# Mutations in a nanobody designed against a DUF6894 domain-containing protein

The target was a bacterial DUF6894 domain-containing protein.

Target sequence: MPRFFFHIRDGATLIEDPDGSELPDLAAAREEAAQGARFLLAEKLKAGEVLDGQRFEITSAEGVVLALLLFKDLVKLR

Starting nanobody, numbered sequentially along the chain: EVQLVESGGGLVQAGGSLRLSCVASGITISDKQLAWYRQPPGNERDWVATIKKDGTYYADSVKGRFTVSRDNAKNTLYLQMNSLEPEDTATYYCWDYLNDIWGQGTLVTVSS

Modelled complex:
Amino acid sequence: MPRFFFHIRDGATLIEDPDGSELPDLAAAREEAAQGARFLLAEKLKAGEVLDGQRFEITSAEGVVLALLLFKDLVKLR
Amino acid sequence: EVQLVESGGGLVQAGGSLRLSCVASGITISDKQLAWYRQPPGNERDWVATIKKDGTYYADSVKGRFTVSRDNAKNTLYLQMNSLEPEDTATYYCWDYLNDIWGQGTLVTVSS
Repeated sequence: MPRFFFHIRDGATLIEDPDGSELPDLAAAREEAAQGARFLLAEKLKAGEVLDGQRFEITSAEGVVLALLLFKDLVKLR
Repeated sequence: EVQLVESGGGLVQAGGSLRLSCVASGITISDKQLAWYRQPPGNERDWVATIKKDGTYYADSVKGRFTVSRDNAKNTLYLQMNSLEPEDTATYYCWDYLNDIWGQGTLVTVSS
């Protein structure tokens, strides 16, 4: 199975996923990232922090960004 | 200021070819990670191809049909699209990873 890295971009800051995860395809990686982003958004909400400005960069072992997932796009309001 | 401007989109019949251009200003594109993404009507942006210092990379759906390249003298990124299919219909964007700058896009419509 291919390995996907879930790096978090926050402006100029990149928080790297050092291990990655083996998943069957990019669709599975997008879903894994969505679950992780929801968890992180919940933590930021509890801390009273701004929810905008972060995204996952779903990245291959070769360092290619395969997909972008903006955290704020997972927030459902009304 | 860093800008990316795509061009070369248009209407083409299935089986046809197009070459997209992305002209950069405010940066030098040599050895940079640059990518093409596309957004089909009513869908999210999907990765298409990336050029890095160490080589080129392609989404499975375009391998063998699309080629990404760059001309450092013209500061321009290219996407050669061959054997076009209706599923390739989308707005195509170029992306500068390090500066997080997108172009405005160029529309490609592939008719059957």

All structures and binding effects described here were predicted by a model, and none was measured experimentally.

## Candidate 1: D100E

In this model, D100E appeared to leave the binder far worse at binding than the starting design, which remained the baseline. Asp100 in CDR3 had formed a salt bridge with target Arg55. Glutamate kept the charge and added a methylene group, but the complex could no longer be placed reliably, leaving the cause uncertain.

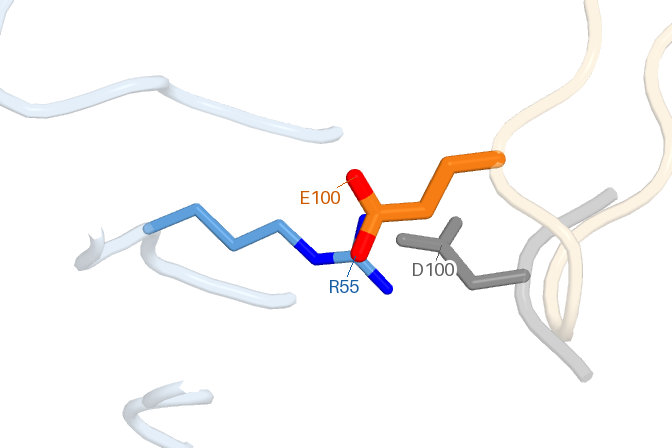
D100E beside target Arg55, with the old side chain in gray, the new one in orange and target residues in blue. Only one of the repeated predictions is pictured each time, with dashes for its possible hydrogen bonds; a bond that most other predictions lack is treated as absent in the text.

## Candidate 2: Y97N

With Y97N in place, predicted binding was weaker than for the baseline. Tyr97 in CDR3 had hydrogen-bonded to target Arg9 and Glu57 and rested against Glu57 and Val65. Asparagine only grazed these residues, probably being too short to take over those interactions.

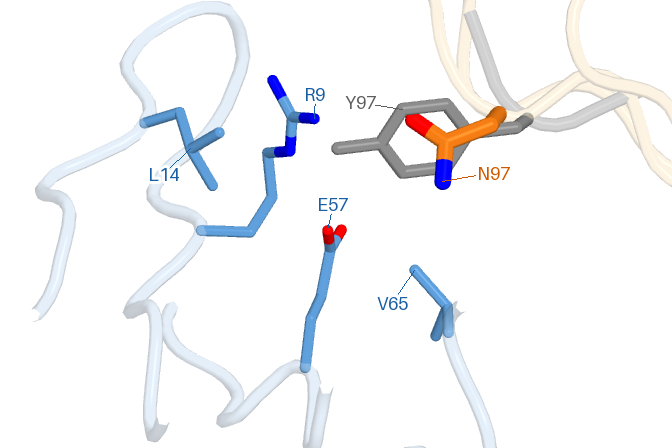
Y97N with target Arg9, Leu14, Glu57 and Val65.

## Candidate 3: Y97F

Judged against the baseline, Y97F diminished predicted binding. The ring still lay against target Glu57 and Val65, but without the hydroxyl, the hydrogen bonds to Arg9 and Glu57 disappeared and a backbone bond to Arg55 formed instead.

The wider interface also shifted. Binder Tyr37 moved its hydrogen bond from the backbone of target Val65 to that of Leu66, and binder Gln33 settled against Val64 and Val65. Salt bridges from binder Glu44 to target Arg30 and from binder Asp100 to target Arg55 were lost, suggesting that the hydroxyl had helped position this baseline.

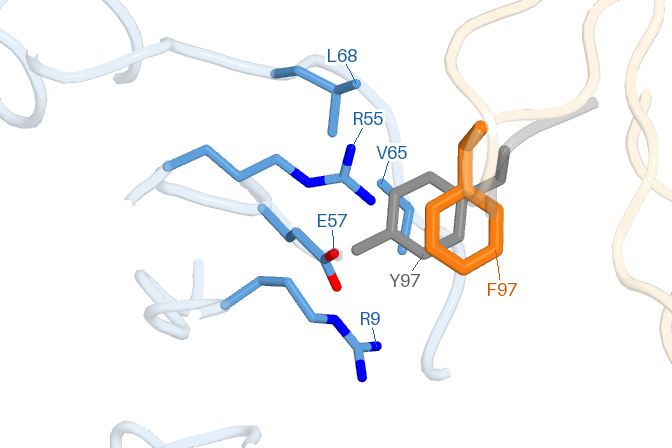
Y97F with target Arg9, Arg55, Glu57, Val65 and Leu68, the old binder superimposed on the new pose.

## Candidate 4: Q33E

Q33E appeared to make the modelled binder much worse at binding. Gln33 in CDR1 had lightly brushed target Gly63, Val64 and Val65, whereas glutamate brushed only Val65. Binder Lys52 gained a hydrogen bond to the Gly63 backbone, but framework Trp102 lost contact with target Leu68. A negative charge may have been poorly suited to a loop presenting Glu62 and backbone carbonyls.

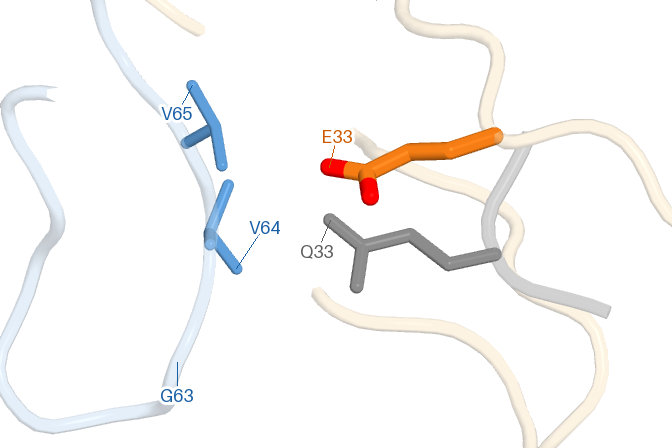
Q33E with target Gly63, Val64 and Val65.

## Candidate 5: W95N

With W95N, computed binding was far weaker than for the baseline. Trp95 in CDR3 had covered target Val65 and Leu68, and the mutant gave no dependable binding arrangement. A small polar amide was probably a poor substitute for the broad indole on this hydrophobic surface.

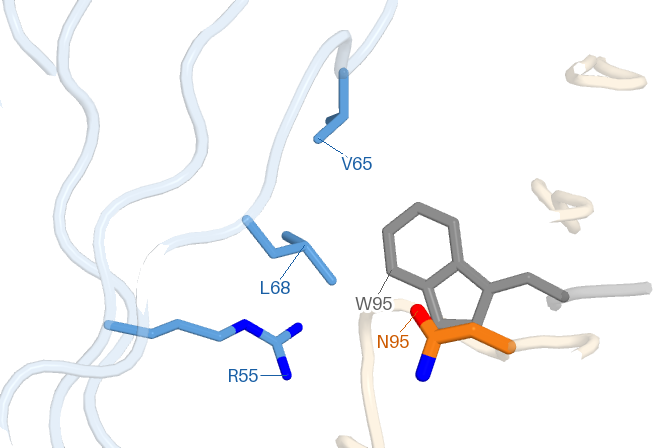
W95N with target Arg55, Val65 and Leu68.

## Candidate 6: Q33R

Relative to the baseline, Q33R improved predicted binding and was carried forward. Where glutamine had made only glancing contacts, arginine hydrogen-bonded to the backbone of target Gly63, plausibly because its long, positive side chain could reach the carbonyl.

Binder Tyr37 gained contact with target Leu68, while Trp95 traded Leu68 for Glu57. Binder Tyr97 exchanged its earlier hydrogen bonds to target Arg9 and Glu57 for a backbone bond to Arg9.

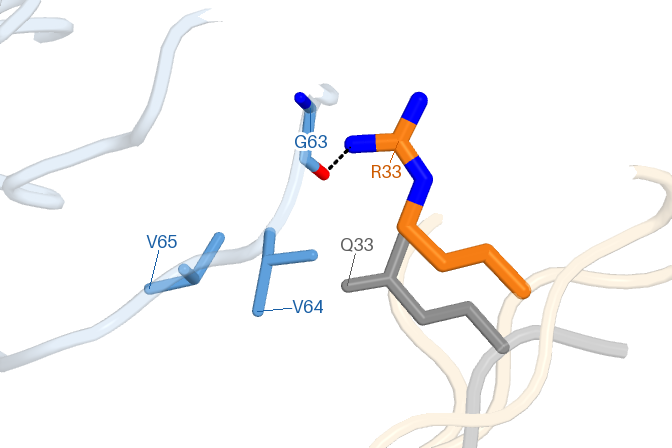
Q33R with target Gly63, Val64 and Val65.

## Candidate 7: D100E

On the Q33R baseline, D100E appeared in the model to leave the binder far worse at binding. Here Asp100 had leaned against target Arg9 and paired with Arg55, while lying near the like-charged Glu57. The longer glutamate may have been hard to accommodate in this background, although no trustworthy pose emerged to show why.

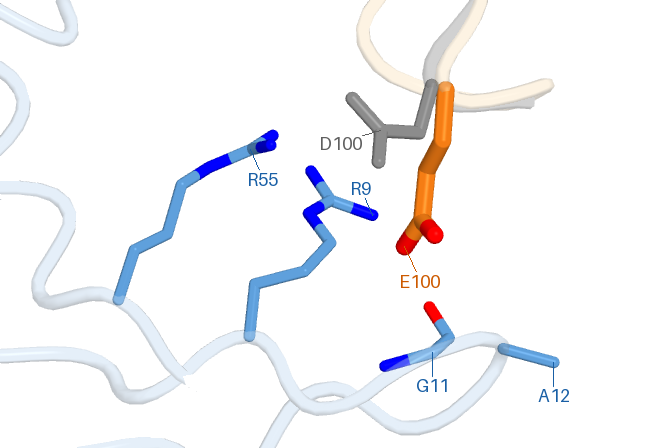
D100E with target Arg9, Gly11, Ala12 and Arg55, the variant superimposed on the earlier design's pose.

## Candidate 8: Y97V

With Y97V in place, predicted binding was stronger, and Q33R/Y97V became the baseline. Valine gave up the tyrosine's contact with target Val65 but kept the backbone hydrogen bond to Arg9. Binder Leu98 added its own backbone bond to Arg9, and Trp95 regained target Leu68, although binder Glu44 came near the like-charged target Asp73.

The tyrosine's original hydrogen bonds had already gone with Q33R, so its removal probably cost less than before. A compact side chain may then have let CDR3 sit closer.

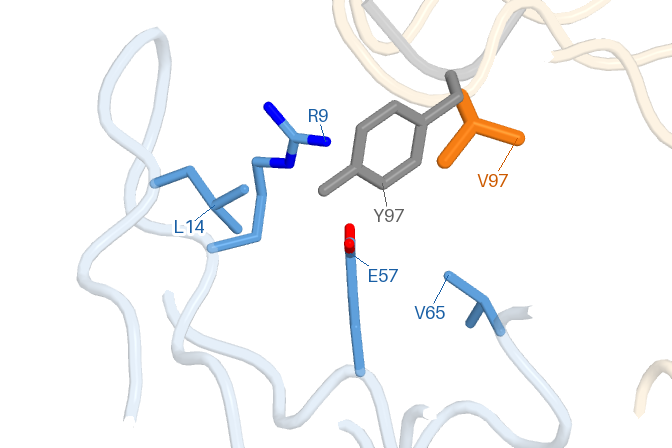
Y97V with target Arg9, Leu14, Glu57 and Val65.

## Candidate 9: T50N

Compared with the baseline, T50N greatly diminished predicted binding. Thr50 in CDR2 had made only marginal contact with target Val64, and the mutant could not be docked with confidence. A more polar group may have suited the neighboring valine poorly, but so light a contact did not explain the size of the loss.

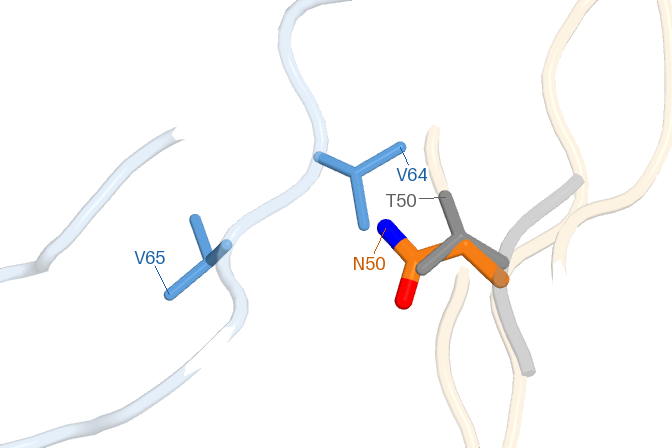
T50N with target Val64 and Val65.

## Candidate 10: K52R

In this model, K52R appeared to leave the binder much worse at binding. Lysine and arginine at this CDR2 position both hydrogen-bonded to the backbone of target Glu62, and the unfavorable proximity of binder Glu44 to target Asp73 was relieved. The contacts therefore did not account for the result.

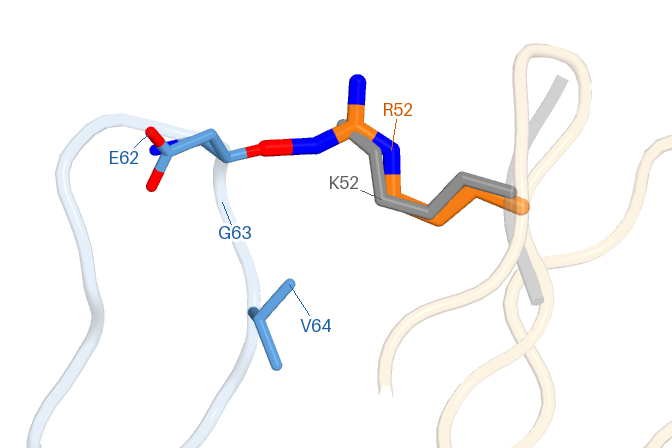
K52R with target Glu62, Gly63 and Val64.

## Candidate 11: T50A

With T50A, binding was predicted to be weaker than for the baseline. Alanine, like threonine, only skimmed target Val64, but binder Arg33 lost its hydrogen bond to the Gly63 backbone. Since both replacements fared worse, threonine may have helped to shape the surrounding binder surface.

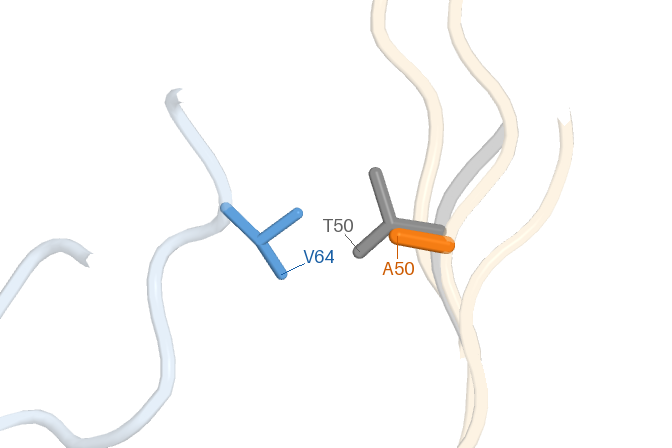
T50A with target Val64.

## Candidate 12: Y57H/D100I

Against the baseline, Y57H/D100I sharply reduced predicted binding, and no reliable pose was found. Tyr57 in CDR2 had rested against target Glu62 and Val64, and histidine offered a smaller, more polar ring. Isoleucine could not reproduce the salt bridge from Asp100 to target Arg55. Either mutation, or both, could have been responsible.

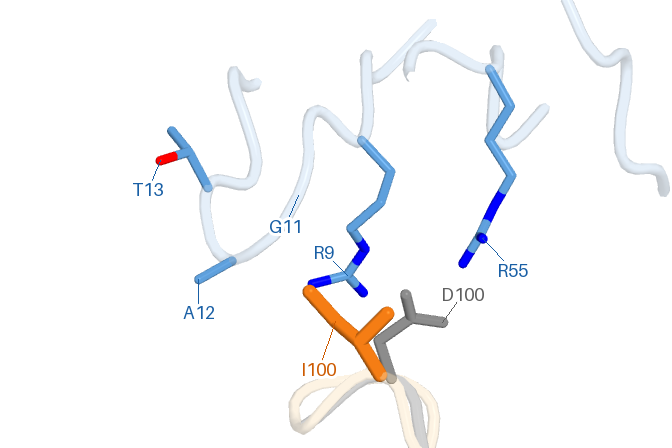
D100I with target Arg9, Gly11, Ala12, Thr13 and Arg55, the variant superimposed on the earlier design's pose.

## Candidate 13: Y57W/W95R

Y57W/W95R appeared to make the modelled binder far worse at binding, with its placement unresolved. Tryptophan enlarged the ring that had met target Glu62 and Val64. Arginine put a charge where Trp95 had covered target Glu57, Val65 and Leu68. Losing that indole was a plausible cause, but the mutations were not tested separately.

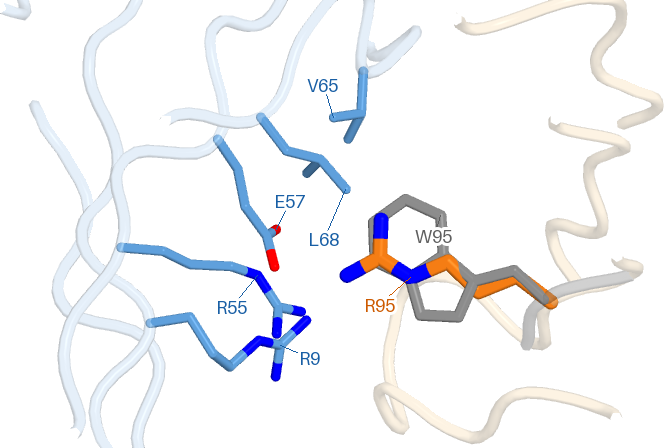
W95R with target Arg9, Arg55, Glu57, Val65 and Leu68, the variant superimposed on the earlier design's pose.

## Candidate 14: L98D/D100E

With L98D/D100E in place, predicted binding was stronger, and both mutations entered the baseline. Leu98 in CDR3 had made a backbone hydrogen bond to target Arg9, whereas Asp98 had no persistent target contact. Glu100, like aspartate, lay against target Arg9, formed a salt bridge with Arg55 and remained near Glu57.

Extra negative charge may have complemented these arginines, but the contacts showed no clear gain. D100E alone had fared poorly only in backgrounds containing Tyr97, and L98D was never tested alone, so neither could be credited individually.

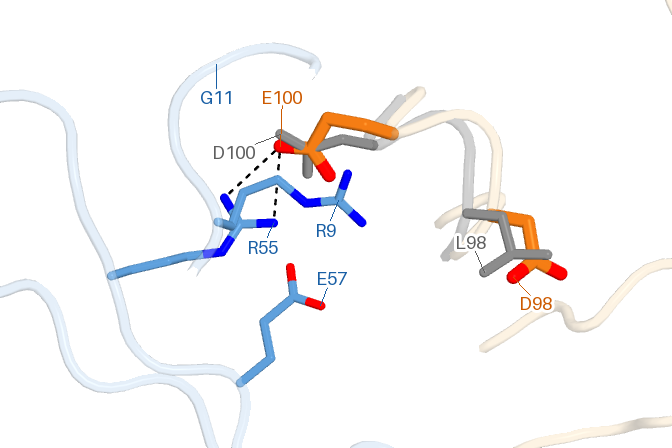
L98D/D100E with target Arg9, Gly11, Arg55 and Glu57.

## Candidate 15: W95H

Judged against the new baseline, W95H greatly diminished predicted binding. Histidine lost the tryptophan's contacts with target Glu57, Val65 and Leu68 and only grazed Arg55. Aromatic character alone seemed insufficient, pointing to the size and hydrophobicity of the indole.

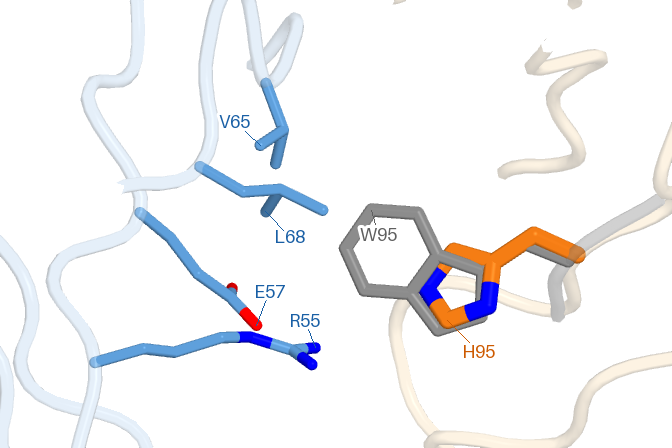
W95H with target Arg55, Glu57, Val65 and Leu68.

## Candidate 16: R33T

In this model, R33T appeared to leave the binder far worse at binding, and the complex had no credible pose. Threonine was probably too short to replace the hydrogen bond from Arg33 to the target Gly63 backbone.

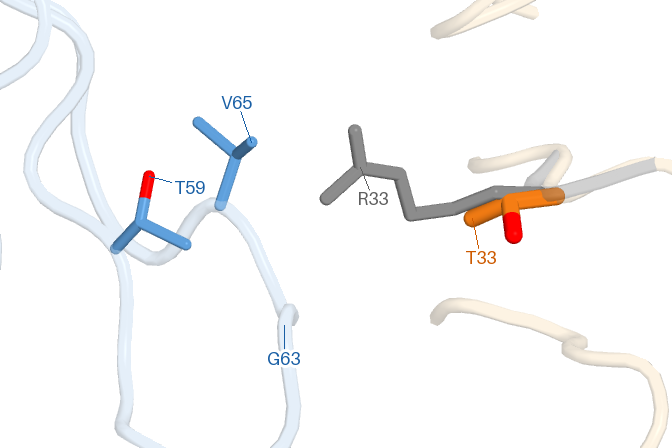
R33T with target Thr59, Gly63 and Val65, the variant superimposed on the earlier design's pose.

## Final design and the target's preferences

The best design was candidate 14, carrying Q33R/Y97V/L98D/D100E. It was predicted to bind far better than the starting design, with a confidently modelled interface.

Final sequence: EVQLVESGGGLVQAGGSLRLSCVASGITISDKRLAWYRQPPGNERDWVATIKKDGTYYADSVKGRFTVSRDNAKNTLYLQMNSLEPEDTATYYCWDVDNEIWGQGTLVTVSS

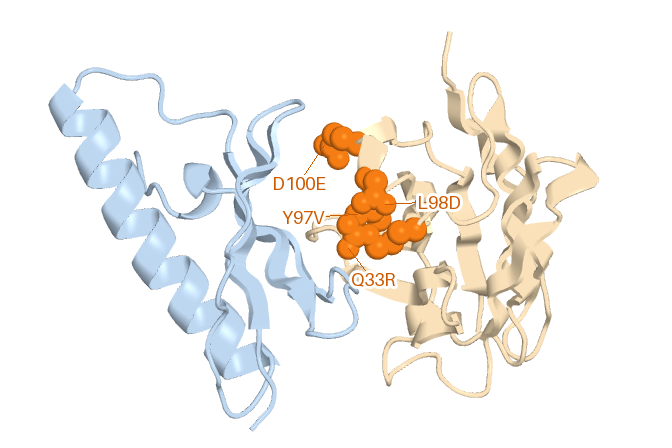
The final complex, with the target in pale blue, the binder in pale orange and side chains differing from the start as orange spheres.

The predictions favored aromatic cover for the target's hydrophobic Val64–Leu68 stretch. Binder Trp95 spanned Val65 and Leu68, and every candidate replacing it fared far worse. Framework Tyr37, Trp47 and Trp102, which were never varied, and CDR2 Tyr57 supplied the remaining cover.

Along the target's Glu62–Gly63 backbone, the model favored long, positive hydrogen-bond donors, specifically binder Arg33 and Lys52. Near target Arg9 and Arg55, it favored a compact Val97 once Arg33 was present, and an acidic residue at binder position 100, with glutamate succeeding only alongside Val97 and Asp98.

The predictions disfavored acidic or short side chains at binder position 33, smaller polar ones at 95, and asparagine or alanine in place of Thr50. Even conservative mutations such as K52R could be costly, and the preferences at positions 97 and 100 appeared to depend on the mutations around them.